Nanobody mutations against a SnoaL-like domain-containing protein

The target is a SnoaL-like domain-containing protein from Favolaschia claudopus.

Target sequence: MTIKATLESKQLQNAHAFLALMSVPDFDGVAELLAPNFMLEFFPESLSPPGGKHALNGKETVKFFKRATDDVFEYIVYLPPLYTFQGPDAVVIHVKSEGMTKSQRKYENEYMYTFQFSGEKIVKLGQFVDSKYYAEFFGAGGVAAAGACDSDA

Starting nanobody, numbered sequentially along the chain: DVQLVESGGGLVQAGGSLGLSCAASGTTGSLNRMGWYRQAPGKQREMVATSTSSGSTNYADSAKGRFTISRDNAKNTVYLQMNSLKPEDTAVYYCNYLVASIETLAQRYWGQGTQVTVSS

Here is the predicted structure of the unmutated complex.
Amino acid sequence: MTIKATLESKQLQNAHAFLALMSVPDFDGVAELLAPNFMLEFFPESLSPPGGKHALNGKETVKFFKRATDDVFEYIVYLPPLYTFQGPDAVVIHVKSEGMTKSQRKYENEYMYTFQFSGEKIVKLGQFVDSKYYAEFFGAGGVAAAGACDSDA
Amino acid sequence: DVQLVESGGGLVQAGGSLGLSCAASGTTGSLNRMGWYRQAPGKQREMVATSTSSGSTNYADSAKGRFTISRDNAKNTVYLQMNSLKPEDTAVYYCNYLVASIETLAQRYWGQGTQVTVSS
């Protein structure tokens, strides 16, 4: 196995690991997968971003997802991917989630996650959601408004 | 195949206590979440309490302060101590086991359920 093929295998494993660790959740494990200059971007652009920020660095990303679990969701898990695609330093995963909010509403969304890598670490992540579902479920302000008025995430 | 064995249900008077246990067998992963869900007649199944293999816990508001989840990772067993029981706690309680792996992401398994009945 070539050095390039070994790196691509690790990148695919780490994209899957991100989603698996999010499902437990294990946020320390998630943080270990991220490059120091990591950025998360929210899509589609027409949808108001959670907490008013279009992009989050690594610390902000972990904090945001932890607050979602602490304040909004009793649980949210990613199901086995519908599709996984890999290119040079990139993985795209088409996946659905299943969850329950603390207000006892079932949450079943669908995502395109675009992972970009620097070495084995995730350096950029795009989260594209079913915007109609997300907007109808949470309304204005998204997941941050549903749990609290704190916009720090 | 993962199998979940639940025990500890039964009939109890309001204000009383019960302990539930659930042992998972056939597991292949150390990264997991175990917990308890319940379903009352005519209602949707709801989370009661969960505990991750890393030691994190999560409780429904209705359970906070009255119920305590604990786990024995070596035995893959989760316990739910239910105190100050109320008639509205009457439900079938299901053990849930979520195992996460790099290969398959999350896989969820359910127990057969144990009846808890709280009489007034």

All structures and changes in binding described here are computed predictions, not measurements.

Mutant 1. A106->L, in CDR3 of the nanobody, ranks lower than the starting design. The original alanine rests against V77 on a target strand, whereas the leucine mutant cannot be placed on the target with confidence. Leucine is also nonpolar but considerably larger, so limited room is a plausible cause, although no new contacts are available to confirm it. A106 is retained.

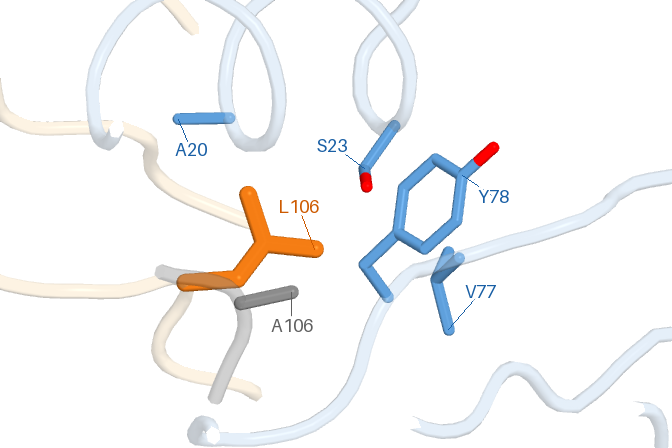
A106->L is shown with target A20, S23, V77 and Y78; in all close-ups the old side chain is gray, the new one orange and the target's residues blue. Only one of the repeated predictions is pictured each time, with dashes for its possible hydrogen bonds; the text follows the consensus of the predictions, so the two can differ.

Mutant 2. R33->I, in CDR1, reduces predicted binding. The arginine hydrogen-bonds to the backbone of target S23 and V24, at the end of a helix, and without it the model finds no reliable binding position. Isoleucine is shorter and has no side-chain hydrogen-bond donor, which suggests that this site needs a long polar group able to reach the target's main chain. R33 stays.

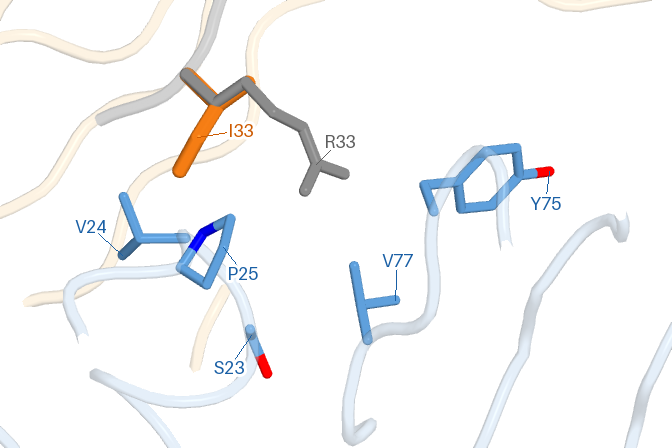
R33->I is shown near target S23, V24, P25, Y75 and V77, with the mutant laid onto the earlier design's pose.

Mutant 3. N58->Y, in CDR2, is expected to hurt binding. The asparagine forms a hydrogen bond with the backbone of target E74, while the tyrosine mutant's placement is uncertain. A large aromatic ring may fit poorly where a compact polar group sits, and its hydroxyl would lie much farther out than the amide. The starting sequence remains the best design so far.

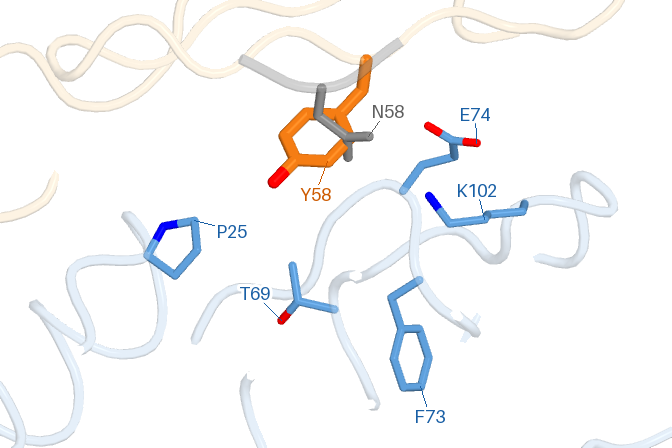
N58->Y is shown with target P25, T69, F73, E74 and K102.

Mutant 4. E103->G, in CDR3, improves predicted binding. The glutamate only grazes target H16, and the glycine makes similarly marginal contact with Q13 and H16. The clearer changes occur elsewhere: nanobody R33 now packs against target V24, and L98 against S23 and V24. Meanwhile, I102 loses its backbone hydrogen bond to target H16, and L105 leaves target A20. Removing a little-used charge and freeing the backbone may let the loop settle more favorably. The mutation is carried forward.

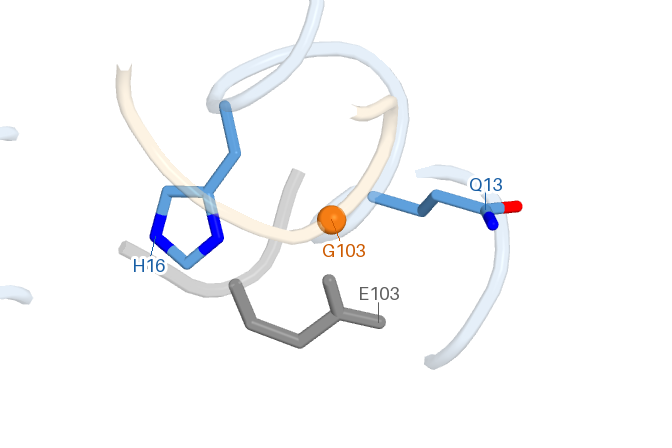
E103->G is shown with target Q13 and H16.

Mutant 5. L31->F + L98->R, in CDR1 and CDR3 respectively, ranks far higher than the best design so far. Where L31 touches target L21, the phenylalanine spreads over A17, A20 and L21, a nonpolar helix face well suited to a flat ring. R98 keeps the leucine's contact with target V24 but not with S23. The nanobody also shifts, so that T52 packs against and hydrogen-bonds to target D26, and S54 gains a backbone hydrogen bond with the same residue. In exchange, R33 loses its packing and hydrogen bond with target V24, and framework M47 leaves target E74. Broader helix coverage and the new CDR2 contacts may both contribute, but neither mutation is tested alone, so the gain belongs to the pair. Both are kept.

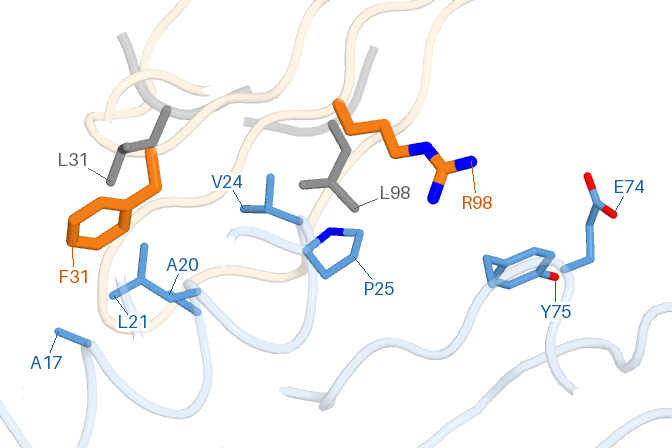
L31->F + L98->R is shown with target A17, A20, L21, V24, P25, E74 and Y75.

Mutant 6. With S54->I, in CDR2, predicted binding is sharply reduced. The serine hydrogen-bonds to target D26 through both side-chain and backbone interactions. Isoleucine instead presses against D26 and D28 without those bonds, and a regained contact between nanobody R33 and target V24 does not compensate. The likely problem is a bulky hydrocarbon covering carboxylates that prefer water or polar partners. S54 is retained.

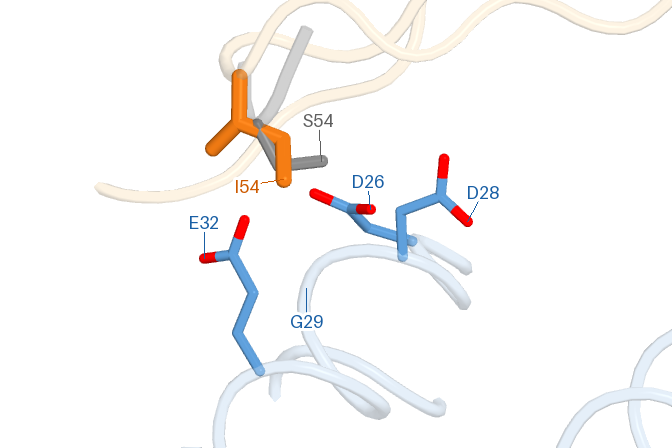
S54->I is shown with target D26, D28, G29 and E32.

Mutant 7. T104->G, in CDR3, is expected to help binding. The threonine has no persistent contact with the target, and the glycine merely brushes Y78 and P80. Nanobody L105 loses its contact with target L79, and A106 its contact with S23, so the contacts do not explain the gain. One possibility is that glycine permits a loop shape that the branched threonine resists. G104 joins G103 in the best design so far.

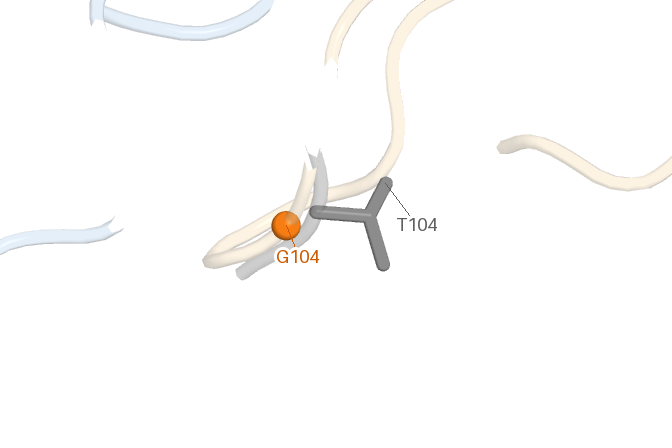
T104->G is shown with no target residue near enough to be drawn.

Mutant 8. S30->P, in CDR1, ranks lower. Neither residue makes lasting contact with the target, which leaves the result without a direct explanation at the interface. Proline restricts the backbone and removes its amide hydrogen, and this could disturb the loop that presents the neighboring F31. The serine stays.

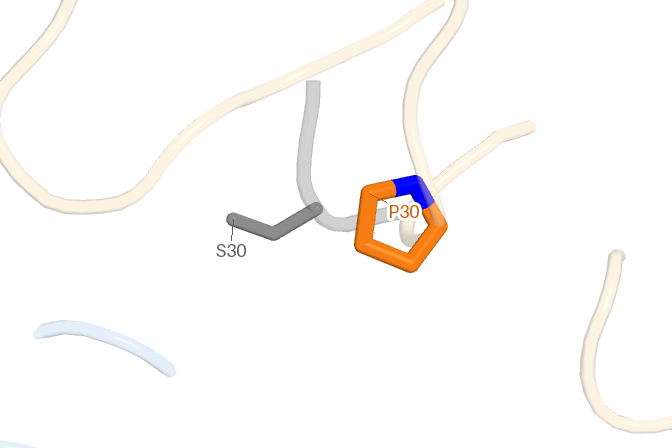
S30->P is shown with no target residue within drawing range.

Mutant 9. M34->V, at the end of CDR1, is expected to hurt binding greatly. The methionine does not steadily touch the target, yet the valine mutant has no dependable modelled position on it. In nanobodies this side chain usually points into the core of the fold. A shorter, branched replacement may therefore weaken the support beneath CDR1, including the adjacent R33. M34 is retained.

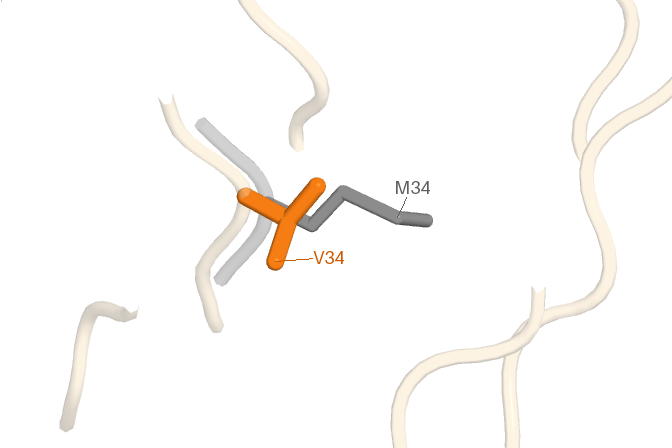
M34->V is shown with the mutant laid onto the earlier design's pose and no target residue close enough to be drawn.

Mutant 10. Predicted binding is reduced by L105->Y, in CDR3. The leucine lies against P80 in a target loop, and the tyrosine reaches both L79 and P80. At the same time, nanobody I102 loses contact with target Q13. The larger ring may nudge CDR3 away from the target helix, giving up more there than it gains locally. L105 stays.

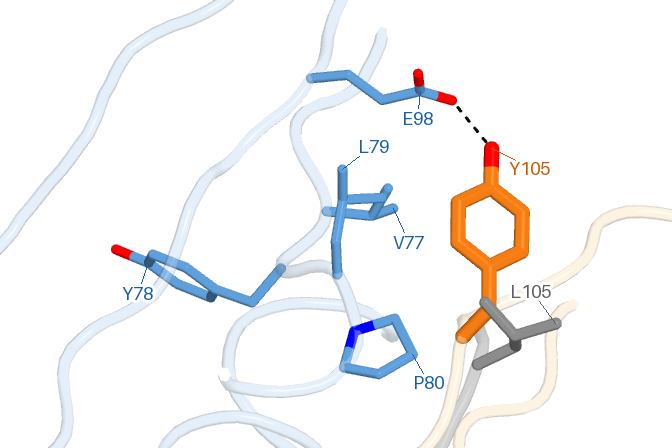
L105->Y is shown with target V77, Y78, L79, P80 and E98.

Mutant 11. R108->Y, in CDR3, ranks much lower. Both side chains pack against target Y75, and nanobody L105 even regains contact with target L79, so the contact changes do not account for the drop. Arginine can, however, lay its positive charge against an aromatic ring, and in the starting design it also forms a salt bridge with target E98. Loss of that charge is a reasonable but unproven explanation. R108 is retained.

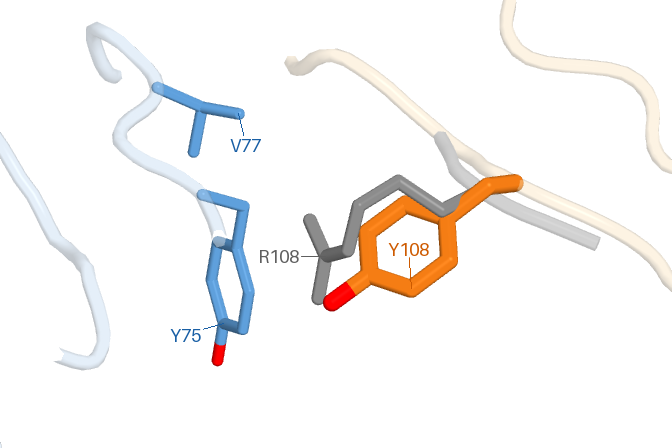
R108->Y is shown with target Y75 and V77.

Mutant 12. A106->K + R108->I, both in CDR3, strongly reduces predicted binding. The lysine gives up the alanine's contact with target V77 and finds no steady partner, while the isoleucine still touches target Y75. The nanobody moves: I102 leaves target Q13 and A17 and picks up P80, which L105 loses. The two effects cannot be separated, but the result agrees with mutants 1 and 11, in which enlarging position 106 or replacing R108 is unfavorable. A positive charge at 106 does not rescue this mutant, and neither mutation is kept.

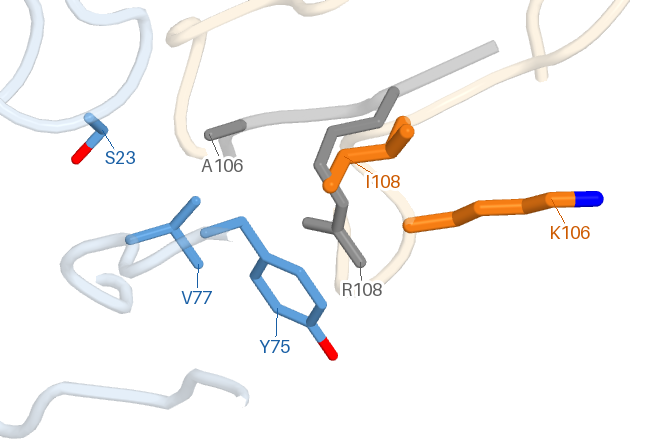
A106->K + R108->I is shown with target S23, Y75 and V77.

Mutant 13. I102->V, in CDR3, is expected to hurt binding. The isoleucine spans Q13, H16 and A17 along the target helix, whereas valine, one carbon shorter, reaches only H16. Nanobody L105 also loses its contact with target P80. The extra length appears to matter both for covering the helix and for holding the loop in place. I102 stays.

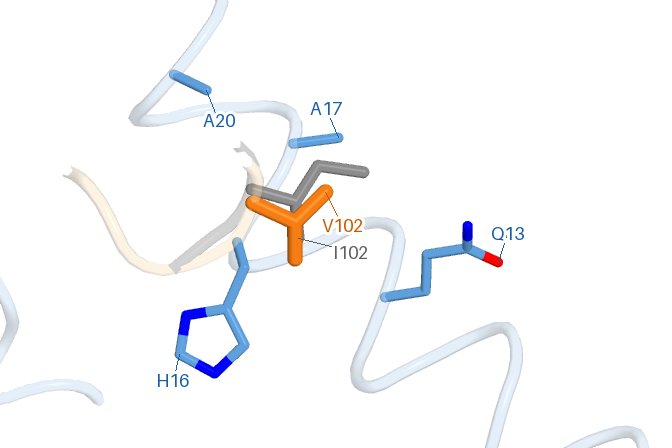
I102->V is shown with target Q13, H16, A17 and A20.

Mutant 14. N58->D, in CDR2, ranks higher. In the best design so far, the asparagine makes only glancing contact with target K66. Aspartate, nearly the same size but negatively charged, forms a salt bridge with that lysine, and nanobody R33 gains a hydrogen bond to the backbone of target P25. Unlike the tyrosine tried earlier, it supplies a complementary charge without added bulk, which probably explains the benefit. D58 is carried forward.

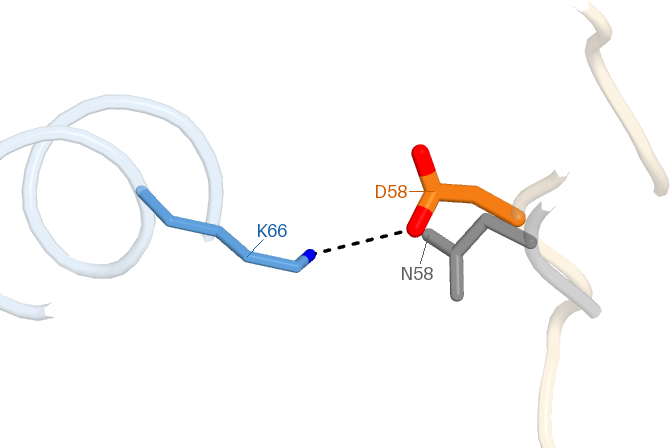
N58->D is shown with target K66.

Mutant 15. T52->N + S56->D, both in CDR2, ranks far below the best design so far. T52 packs against and hydrogen-bonds to target D26, and S56 does the same with target D28. After the double mutation, no trustworthy arrangement of the complex emerges. Aspartate at 56 would face a like charge, and asparagine at 52 may not reproduce the threonine's fit, but either or both could be responsible. The original residues are retained.

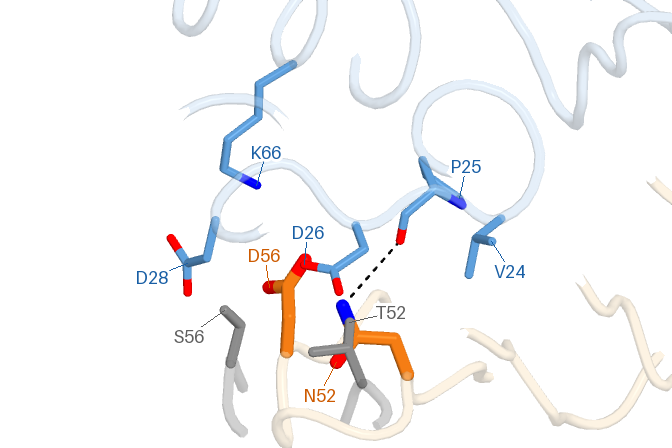
T52->N + S56->D is shown with target V24, P25, D26, D28 and K66.

Mutant 16. S54->N, in CDR2, leaves predicted binding essentially unchanged. The serine's hydrogen bond to target D26 gives way to light contacts with D26, D28 and G29, and nanobody T52 also loses its hydrogen bond to D26. These bonds thus seem individually dispensable. Set beside mutant 6, the result suggests that staying polar at position 54 matters more than any particular bond. With no gain, S54 is kept.

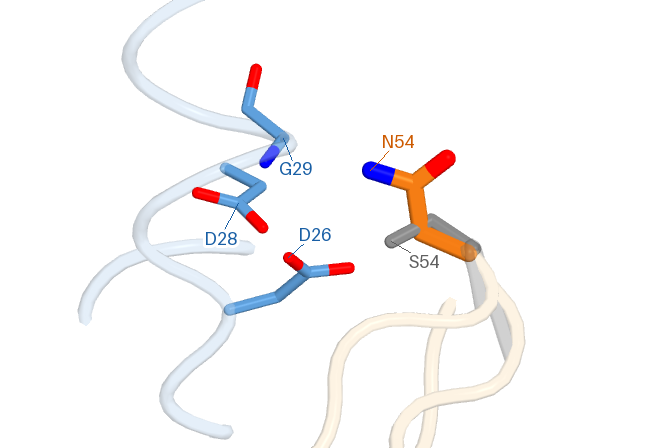
S54->N is shown with target D26, D28 and G29.

The best design overall is mutant 14, which carries L31->F + N58->D + L98->R + E103->G + T104->G. It ranks far higher than the starting nanobody, and its interface is modelled with confidence.

Final sequence: DVQLVESGGGLVQAGGSLGLSCAASGTTGSFNRMGWYRQAPGKQREMVATSTSSGSTDYADSAKGRFTISRDNAKNTVYLQMNSLKPEDTAVYYCNYRVASIGGLAQRYWGQGTQVTVSS

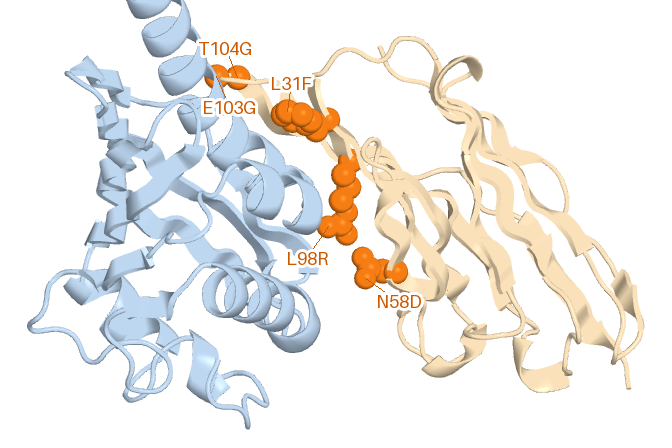
The whole final complex is shown with the target in pale blue, the nanobody in pale orange and the side chains that differ from the start as orange spheres.

Against this target, the predictions favor nonpolar coverage of the helix running from Q13 to V24. Nanobody F31 covers target A17, A20 and L21, A100 meets A20, and I102 spans Q13, H16 and A17, where valine falls short. R98, adopted together with F31, packs against target V24 and hydrogen-bonds to the backbone of E74. Along the target's strand and following loop, the preferred nanobody residues are arginine at 108 against Y75, a small alanine at 106 against V77 and leucine at 105 against P80.

On the polar side, the predictions favor nanobody R33 for reaching the target backbone at P25, small uncharged polar residues at 52, 54 and 56 facing target D26 and D28, and aspartate at 58 opposite target K66. Glycines at 103 and 104 are preferred despite making little contact. They disfavor added bulk at 105 or 106, an aromatic ring at 58, loss of the arginine at 33 or 108, and a hydrophobic or, less certainly, acidic residue facing the target's aspartates. S30 and M34 are also better left in place, probably because they support the binding loop.